Designing a minibinder for the LytB N-terminal domain of a stage II sporulation protein D

The target was the sporulation stage II protein D amidase enhancer LytB N-terminal domain-containing protein from Bacillales, possibly just one domain of it.

Target sequence: MPEEEVPAEQVEETDTGLAVPVMRQARGEVETVDLESYVAGVVASEMPASFEKEALKAQALAARTYVTKFLTHSKGEPITDTTTHQVFKNEAELKEIWKDDYTWKKAAIDEAVQETKGEILTYEGQPITAAFFSTSNGWTENAKDYWEEDVPYLASVESKWDEQAAPGFYHEKRMPVAEFEMKLGISLTADEQGSILERTPGNRIKTVEIAGKTFSGREIRETLDLRSTDFEWVLEGDEVVIKTKGFGHGVGMSQYGANGMALSGSSYEDIVHYYFSGVEITSIGDAVPALLAKR

Starting binder: MISKEFRELFEEYVEGKISSSEFKKRFNALSDNPDYFKISEVLKEKYGISLQEFMQYLDDFGKEEGKEALRKLLEEE

Predicted starting complex, target first:
């Protein structure tokens, strides 16, 4: 009758027993959730359950790493359930949201979380900033080029899968030539093409010359209200047609890139090692033993 | 179709009546509303941007593109 044999020992090796106090912001209440249930509620909120299992597993590592890092630095403060930290929904909420799809979606998420139980990402023995974003422009961005902080595991890599898989990878904005000229303080000739002077390693425009005037990519994006600094334009009659690639910050793991890798047969280990250069997958007990001592 | 609470919030922001910081704060105060999750899904599936990235985008720059996405969400009602 008692099952002393295998499951308890295997569960104990990866089972931390950690509890996560979650501030449910809309209600002003703290809900305490076991770690793996918390991670499942975050993965459910951050990645579609229809993504490949290996991509869901990579997302679980990112979510678990984030909350582990939070818990090691918290003085008992709860983590919030919104964009301030990580969006989280409990099982009752997901059941209401998913309705008839709850059983299969919950099963997919739970499997990914269970198969990565207790695992986190570390760099030089410390939990990483496991940044992620939805869609690249075909390349991730160096943290240095976005946050101006050199983070060695957040280095630019090609993310070729996004172009075909990610909605909104391409975007087009049209404006009258007169508006373009006025906003940039320039005068275009009919054959003006401009010159890209420099790109970041993440293939985003750093500096560009248009009609003899030099701009940063950020100046153009802000002035013309573009989705990204990876842009090009053409003149079509009395309009400027501006095309952009990507939307968002681009630092860390691309979610659509991760799914593309998984569809091509990559494991979750391959995915996280690709997007986070030089990281290790470790257990919470090995990486932050003091956290378990305090439980 | 998004709920009245989100529609009113989006309209106030699109019309320039509240800041991006106030928009984010009020948006997150509605996290119990089922449309919070639904809006996040739509942003990902139609625009290729996560909810957190979108909120950061509105804070940093490109506010008019963010407002246009919100206008389109209002029109789908």
């Amino acid at each position: 009758m008692p099952e002393e044999e295998v499951p308890a020992e295997q569960v104990e090796e990866t089972d931390t027993g950690l509890a996560v106090p979650v501030m449910r912001q809309a209600r002003g209440e703290v809900e305490t959730v076991d770690l793996e249930s918390y991670v499942a509620g975050v993965v459910a909120s951050e990645m579609p359950a229809s993504f490949e299992k290996e991509a869901l597993k990579a997302q679980a590592l990112a979510a678990r790493t984030y909350v582990t890092k939070f818990l090691t630095h918290s003085k008992g403060e709860p983590i919030t359930d919104t964009t301030t930290h990580q969006v989280f929904k409990n099982e009752a909420e997901l059941k209401e949201i998913w309705k008839d799809d709850y059983t299969w979606k919950k099963a997919a998420i739970d499997e990914a979380v269970q198969e990565t139980k207790g695992e986190i990402l570390t760099y030089e023995g410390q939990p990483i900033t496991a940044a992620f974003f939805s869609t690249s422009n075909g390349w991730t961005e160096n943290a240095k080029d976005y946050w101006e902080e050199d983070v060695p595991y957040l280095a630019s890599v090609e993310s070729k899968w996004d172009e075909q898989a990610a909605p909104g990878f391409y975007h087009e904005k049209r404006m009258p030539v007169a508006e373009f000229e006025m906003k940039l303080g320039i005068s275009l000739t009919a054959d003006e093409q401009g010159s890209i002077l420099e790109r970041t390693p993440g293939n985003r425009i750093k500096t560009v010359e248009i009609a003899g005037k030099t701009f940063s990519g950020r100046e153009i994006r802000e002035t013309l209200d573009l989705r990204s600094t990876d842009f090009e334009w053409v003149l079509e009659g009395d309009e400027v047609v501006i095309k952009t690639k990507g939307f968002g910050h681009g630092v860390g793991m691309s979610q659509y890139g991760a799914n593309g890798m998984a569809l091509s047969g990559s494991s979750y280990e391959d995915i996280v090692h690709y997007y986070f250069s030089g990281v290790e997958i470790t257990s919470i007990g090995d990486a932050v033993p003091a956290l378990l001592a305090k439980r | 179709m998004i709920s009245k609470e989100f529609r009113e919030l989006f309209e106030e922001y699109v019309e320039g009546k509240i800041s991006s910081s106030e928009f984010k704060k009020r948006f997150n105060a509605l996290s119990d509303n089922p449309d919070y999750f639904k809006i996040s899904e739509v942003l990902k599936e139609k625009y290729g941007i996560s909810l957190q990235e979108f909120m950061q985008y509105l804070d940093d720059f490109g506010k008019e593109e963010g407002k246009e996405a919100l206008r389109k969400l209002l029109e789908e009602e």

Every structure and every verdict on binding here came from computed prediction, and nothing was measured.

We began with F61M and E64K. Predicted binding was diminished, so the starting design remained the current lead. The binder's Phe61 had rested on the target's Arg221 and Glu222, while methionine shifted to Asp225 and Leu226. Binder Glu64 had touched target Asp225 and hydrogen-bonded to it through its backbone, but lysine found no steady partner. Binder Tyr57 also let go of target Leu226 and Arg227. New contacts around binder Lys44 apparently did not compensate.

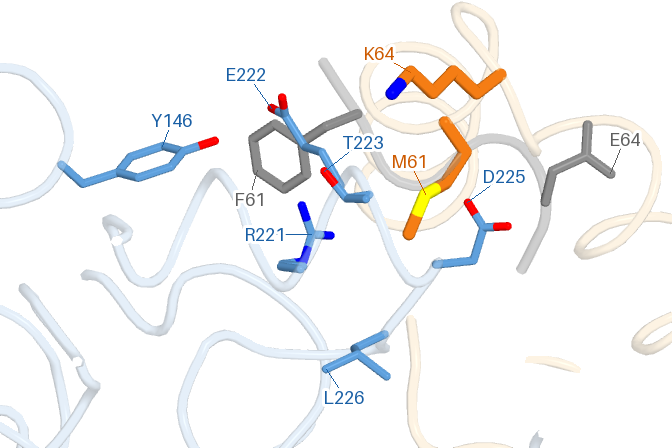
F61M and E64K near target Arg221, Glu222, Asp225 and Leu226, with old side chains gray, new ones orange and target residues blue. These views use one predicted model apiece and draw its polar contacts as dashes; only those that persist from model to model count as bonds in the text.

Following K44E and K46R, the complex was predicted to be far less stable, with no reliable binding arrangement. The binder's Lys44 had lain against the target's Glu46 and hydrogen-bonded to its backbone, whereas binder Lys46 only grazed target Pro167. Placing one glutamate beside another seemed the likelier problem.

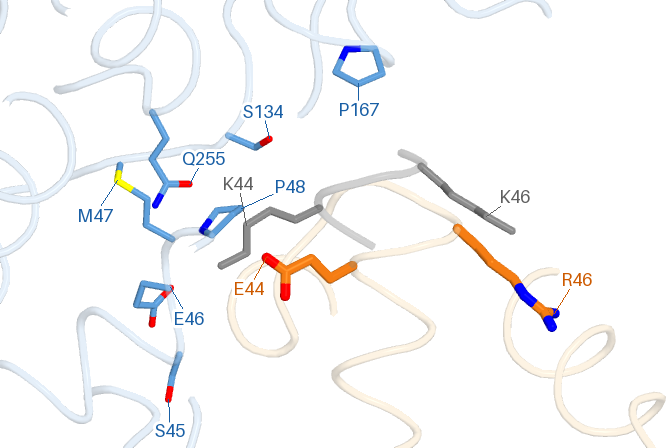
K44E and K46R near target Glu46, Pro48 and Pro167.

The next step, A29W with D32G, made the binder bind far worse in the prediction, and its placement became uncertain. Binder Asp32 had packed against target Ala26 and Arg27, forming a salt bridge with the arginine that glycine could not make. Binder Ala29 had only brushed Ala26, and a bulky tryptophan may have crowded that spot.

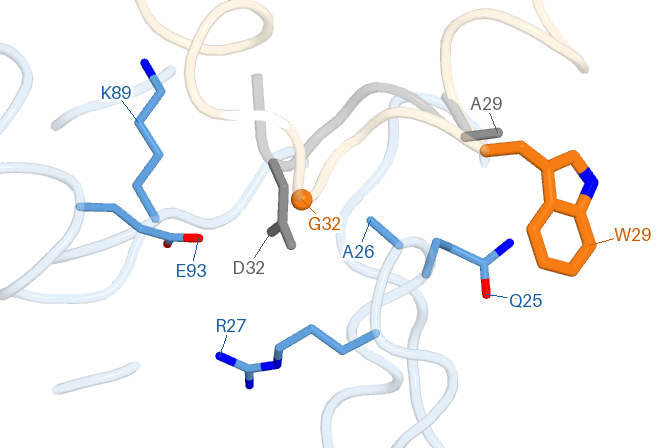
A29W and D32G near target Ala26, Arg27 and Glu93.

With E53K and D60L included, the binder was expected to fall far short of the current lead, and no trustworthy complex emerged. Its Glu53 had nestled against the target's Phe133 and His249 and hydrogen-bonded to the backbone of Ser134. Its Asp60 had hydrogen-bonded to target Tyr146. Neither new side chain could accept a hydrogen bond, so either swap could have done the damage.

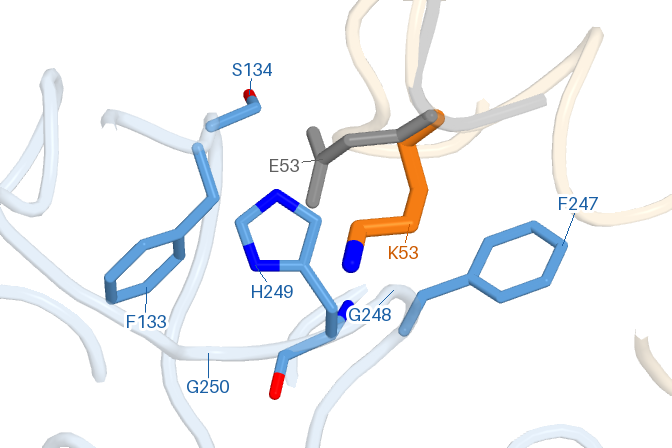
E53K laid onto the earlier pose, near target Phe133, Ser134 and His249.

In the model, E41V and G48D left the binder much worse at binding, without a dependable position. Binder Glu41 had scarcely reached target Trp98, but the backbone of binder Gly48 had hydrogen-bonded to target Ser134 and Thr135. Glycine allows close approaches and unusual loop shapes, which aspartate plausibly disturbed.

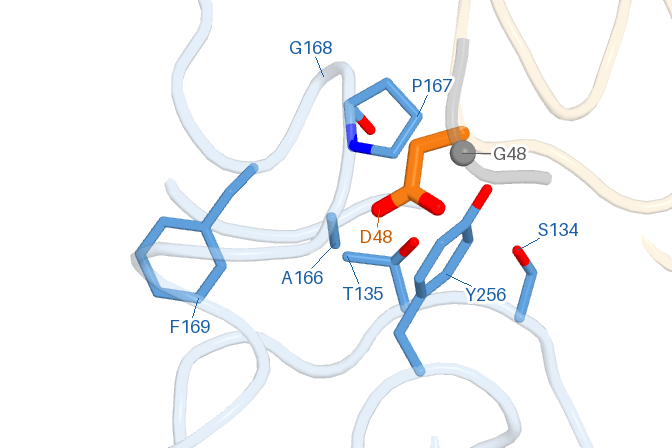
G48D laid onto the earlier pose, near target Ser134 and Thr135.

Then we examined K44F and S50T. Predicted binding was enhanced, and this design became the current lead. Where the binder's Lys44 had met the target's Glu46, phenylalanine settled among Pro48, Phe51, Ser134, Gln255 and Tyr256, adding a backbone hydrogen bond to Tyr256. A site lined with proline and aromatic rings would naturally suit another ring. Binder Thr50 also packed against target Ser134, which serine had hardly touched, so both swaps may have contributed.

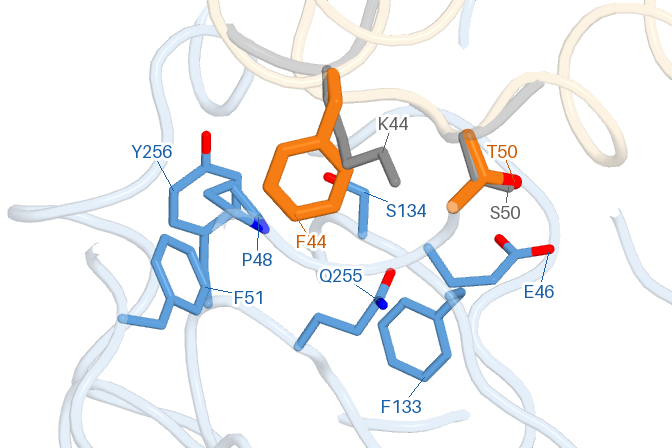
K44F and S50T near target Pro48, Phe51, Ser134, Gln255 and Tyr256.

After Y47S and K63R, the modelled complex was far less stable and could not be placed with confidence. Binder Tyr47 had only skimmed target Gly168, Arg227 and Phe247, and binder Lys63 had bonded to target Asp225 through its backbone, as arginine could also do. These contacts did not explain so large a drop.

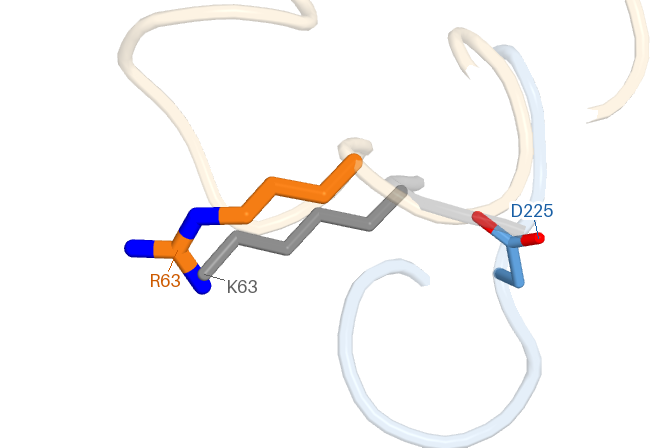
K63R laid onto the earlier pose, beside target Asp225.

Swapping in E53T and Y57F made predicted binding far worse. Binder Glu53 had packed on target Phe133 and His249 and hydrogen-bonded to the backbones of Ser134 and His249. The shorter threonine barely reached this patch and made neither bond. At binder position 57, phenylalanine kept the tyrosine's contact with target Phe247 but lost Arg227. The missing glutamate bonds looked like the greater loss.

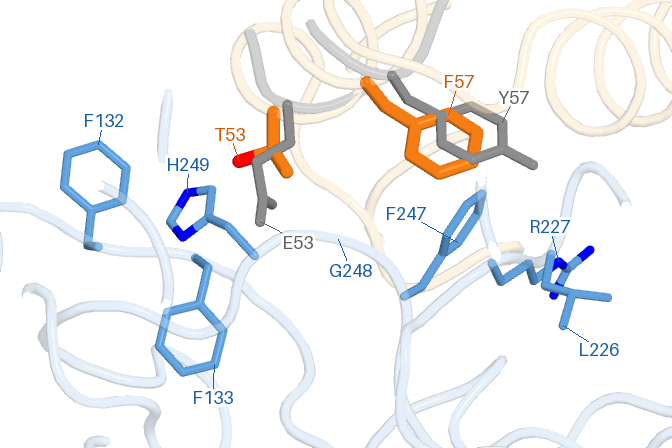
E53T and Y57F near target Phe133, Arg227, Phe247 and His249.

Carrying E41D and M55E, the binder was predicted to trail the current lead badly, with no convincing fit. Its Glu41 had just brushed the target's Lys105, and its Met55 the target's Thr83. Trading a greasy methionine for a charge may have been costly, but such light contacts offered little explanation.

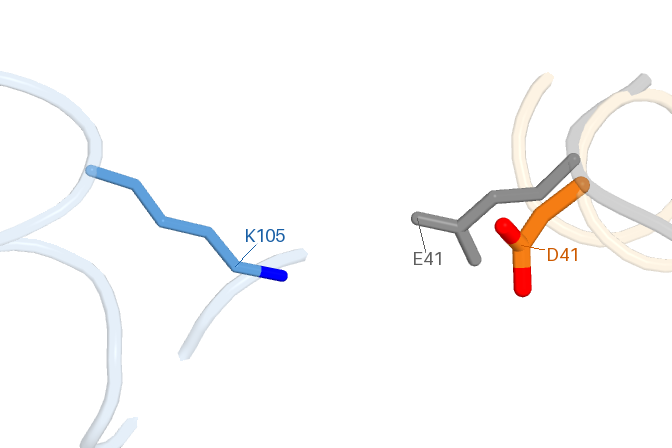
E41D laid onto the earlier pose, near target Lys105.

In the model, Q52H and Q56N left the binder better at binding, and both were carried forward. Binder His52 kept the glutamine's packing and backbone-directed hydrogen bond at target Thr83, though it lost the bond to His85. Binder Asn56 reached the backbone of Thr83, where Gln56 had had no steady partner. This stretch of target backbone seemed to welcome polar side chains. Meanwhile, binder Thr50 gained target Phe133, and binder Tyr57 moved from target Arg227 and Phe247 to Tyr146 and His249.

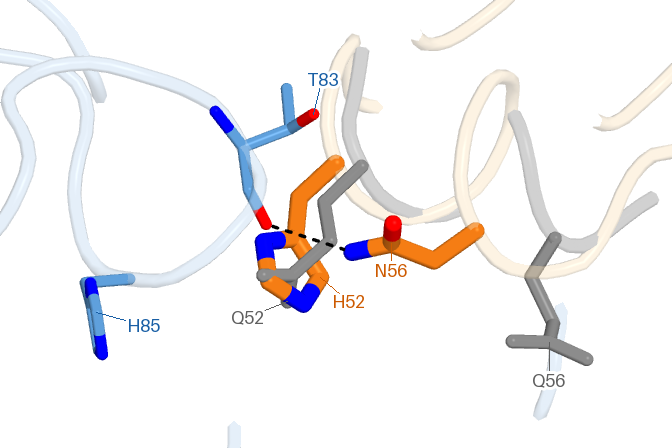
Q52H and Q56N near target Thr83 and His85.

Next we looked at N28Q and D32P. Computed binding was sharply diminished, and no secure arrangement was found. Binder Asn28 had packed on target Thr82 and hydrogen-bonded to Thr83, a fit the longer glutamine may have overshot. Proline, like glycine earlier, removed the charge that paired binder Asp32 with target Arg27.

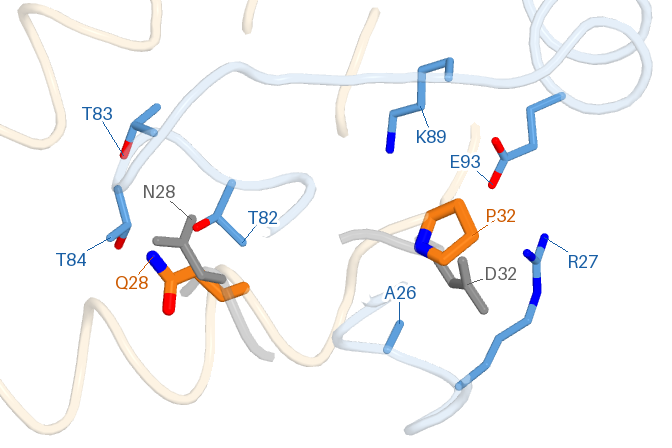
N28Q and D32P near target Arg27, Thr82 and Thr83.

Following H52L and Y57I, the predicted complex was much less stable and its geometry unreliable. Leucine could not supply the hydrogen bond from binder position 52 to the backbone of target Thr83, which both glutamine and histidine had made. Isoleucine removed the binder ring that had lain against target Tyr146 and His249. This step could not separate the two effects.

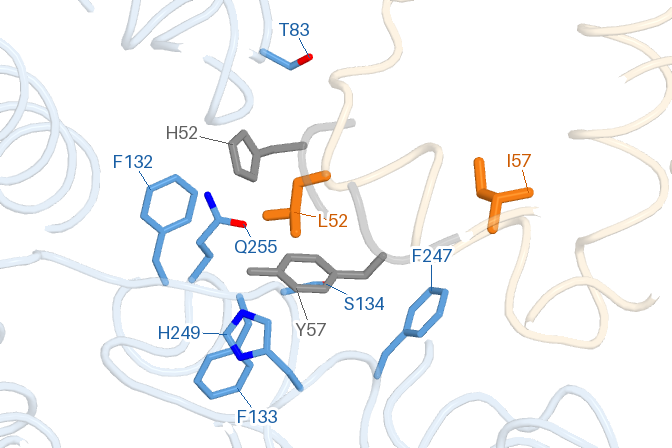
H52L and Y57I near target Thr83, Phe133 and His249.

The pair L51Y and E65D made the binder bind far worse by prediction, leaving its position in doubt. Binder Leu51 had packed against target Thr83, where tyrosine may have been too large. Binder Glu65 had hydrogen-bonded to target His171 and formed a salt bridge with Arg227. Aspartate kept the charge but perhaps lacked the reach.

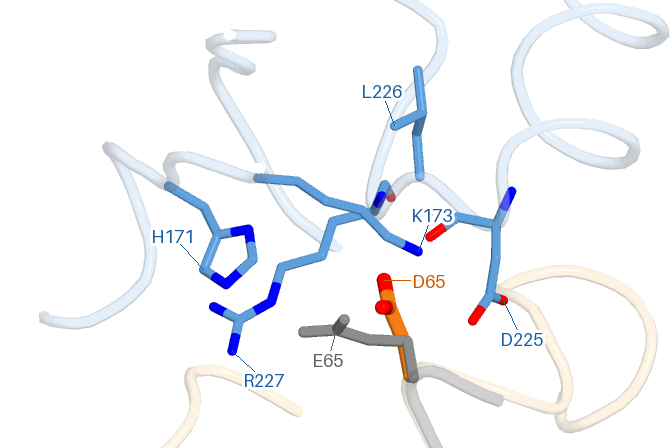
E65D laid onto the earlier pose, near target His171, Lys173 and Arg227.

With L51V and E53N in place, the binder was expected to lag far behind the current lead, again without a credible complex. Valine shortened the binder side chain resting on target Thr83. Asparagine took away the length and charge of binder Glu53, which had bonded to the backbones of target Ser134 and His249. Every replacement of that glutamate had now fared badly, though always alongside another swap.

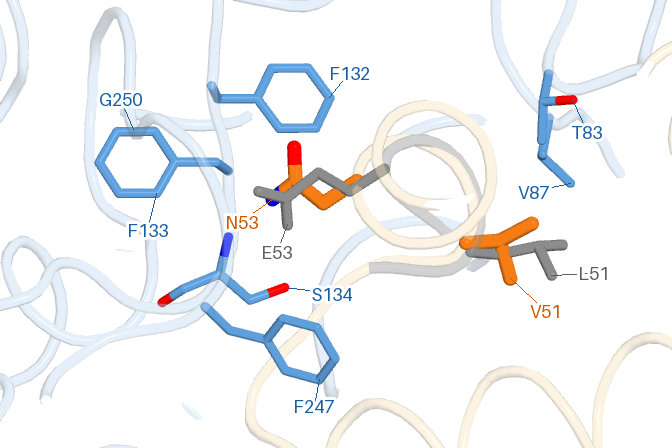
L51V and E53N near target Thr83, Phe133 and Ser134.

In the model, Y57D and A69I improved binding, and this design took over as the current lead. Binder Asp57 only grazed target Tyr146 and His249, where tyrosine had packed, and binder Asp60 lost a salt bridge to target Arg218. However, binder Ile69 reached target Phe247, whereas alanine had made no steady contact. That hydrophobic packing was the plausible gain. Evidently position 57 did not always need a ring, which cast more suspicion on the earlier E53T and H52L.

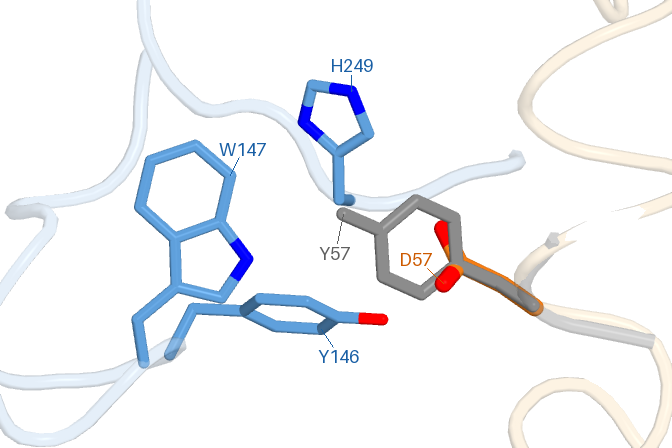
Y57D near target Tyr146, Trp147 and His249.

We then examined F37Y and E41D. Predicted binding was essentially unaffected, and the current lead stayed. Binder Phe37 had packed among target Ala44, Ser45, Lys89, Ile97 and Trp98. Tyrosine hydrogen-bonded to Trp98 and the backbone of Ala44 but gave up packing on Lys89 and Trp98, perhaps an even trade. Binder Asp41 lost the glutamate's faint touch on target Lys105. Its being tolerated here pointed to M55E in the earlier pairing, although the surrounding design had changed.

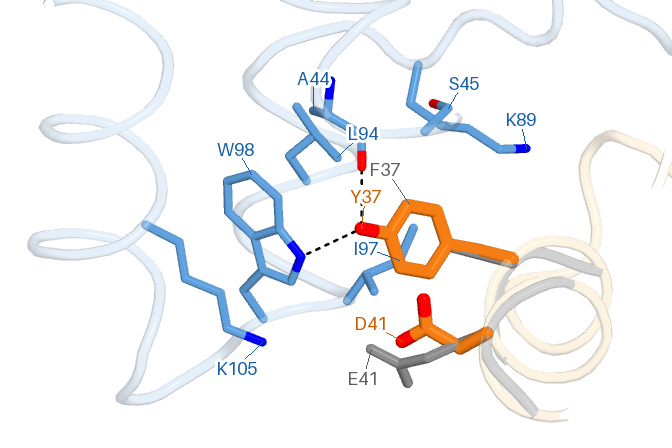
F37Y and E41D near target Ala44, Ile97, Trp98 and Lys105.

Following E41R and Y47W, the modelled complex was about equally stable, and neither swap was kept. In place of the glutamate's slight contact with target Lys105, binder Arg41 hydrogen-bonded to the backbones of target Ala44 and Ser45 and packed on Pro48. Binder Trp47 skimmed target Pro167, Gly168, Arg227 and Phe247, just as tyrosine had. The added contacts brought no clear predicted benefit.

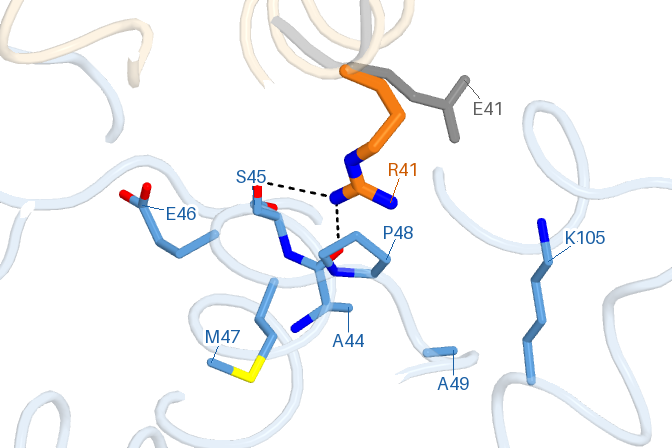
E41R near target Ala44, Ser45, Pro48 and Lys105.

The best design overall therefore carried K44F, S50T, Q52H, Q56N, Y57D and A69I. It was predicted to bind far better than the starting design, with a confidently modelled interface.

Final binder: MISKEFRELFEEYVEGKISSSEFKKRFNALSDNPDYFKISEVLFEKYGITLHEFMNDLDDFGKEEGKEILRKLLEEE

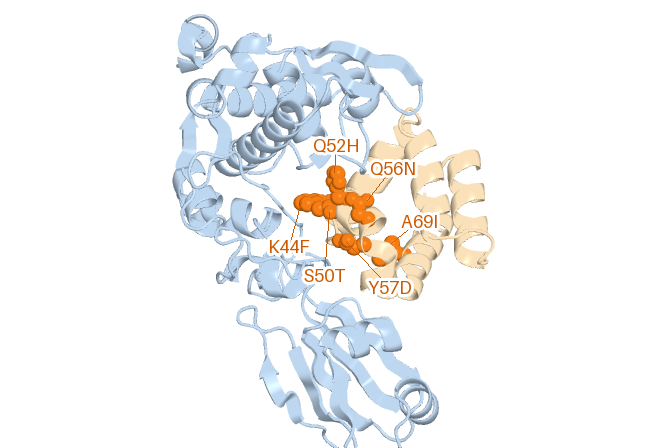
The whole final complex, with the target pale blue, the binder pale orange and the side chains that differ from the start as orange spheres.

So what did this target want? Because swaps came in pairs, each preference remained an inference. The predictions favored an aromatic ring at binder position 44 against target Pro48, Phe51 and Tyr256, another at 37 near target Ile97 and Trp98, and a hydrophobic side chain at 69 against target Phe247. Around target Thr83, they favored the binder's polar Asn28, His52 and Asn56, with Leu51 and Met55 packing alongside. Near target Ser134, they favored binder Gly48, Thr50 and especially Glu53. Acidic side chains suited binder position 32, facing target Arg27, and position 65, facing target Lys173 and Arg227, where the longer glutamate seemed preferable.

Binder positions 41 and 57 allowed more freedom. The predictions argued against an acid at 44 or 55, a side chain at 48, a purely hydrophobic residue at 52, resizing Leu51, losing the charge at 32, or replacing Glu53.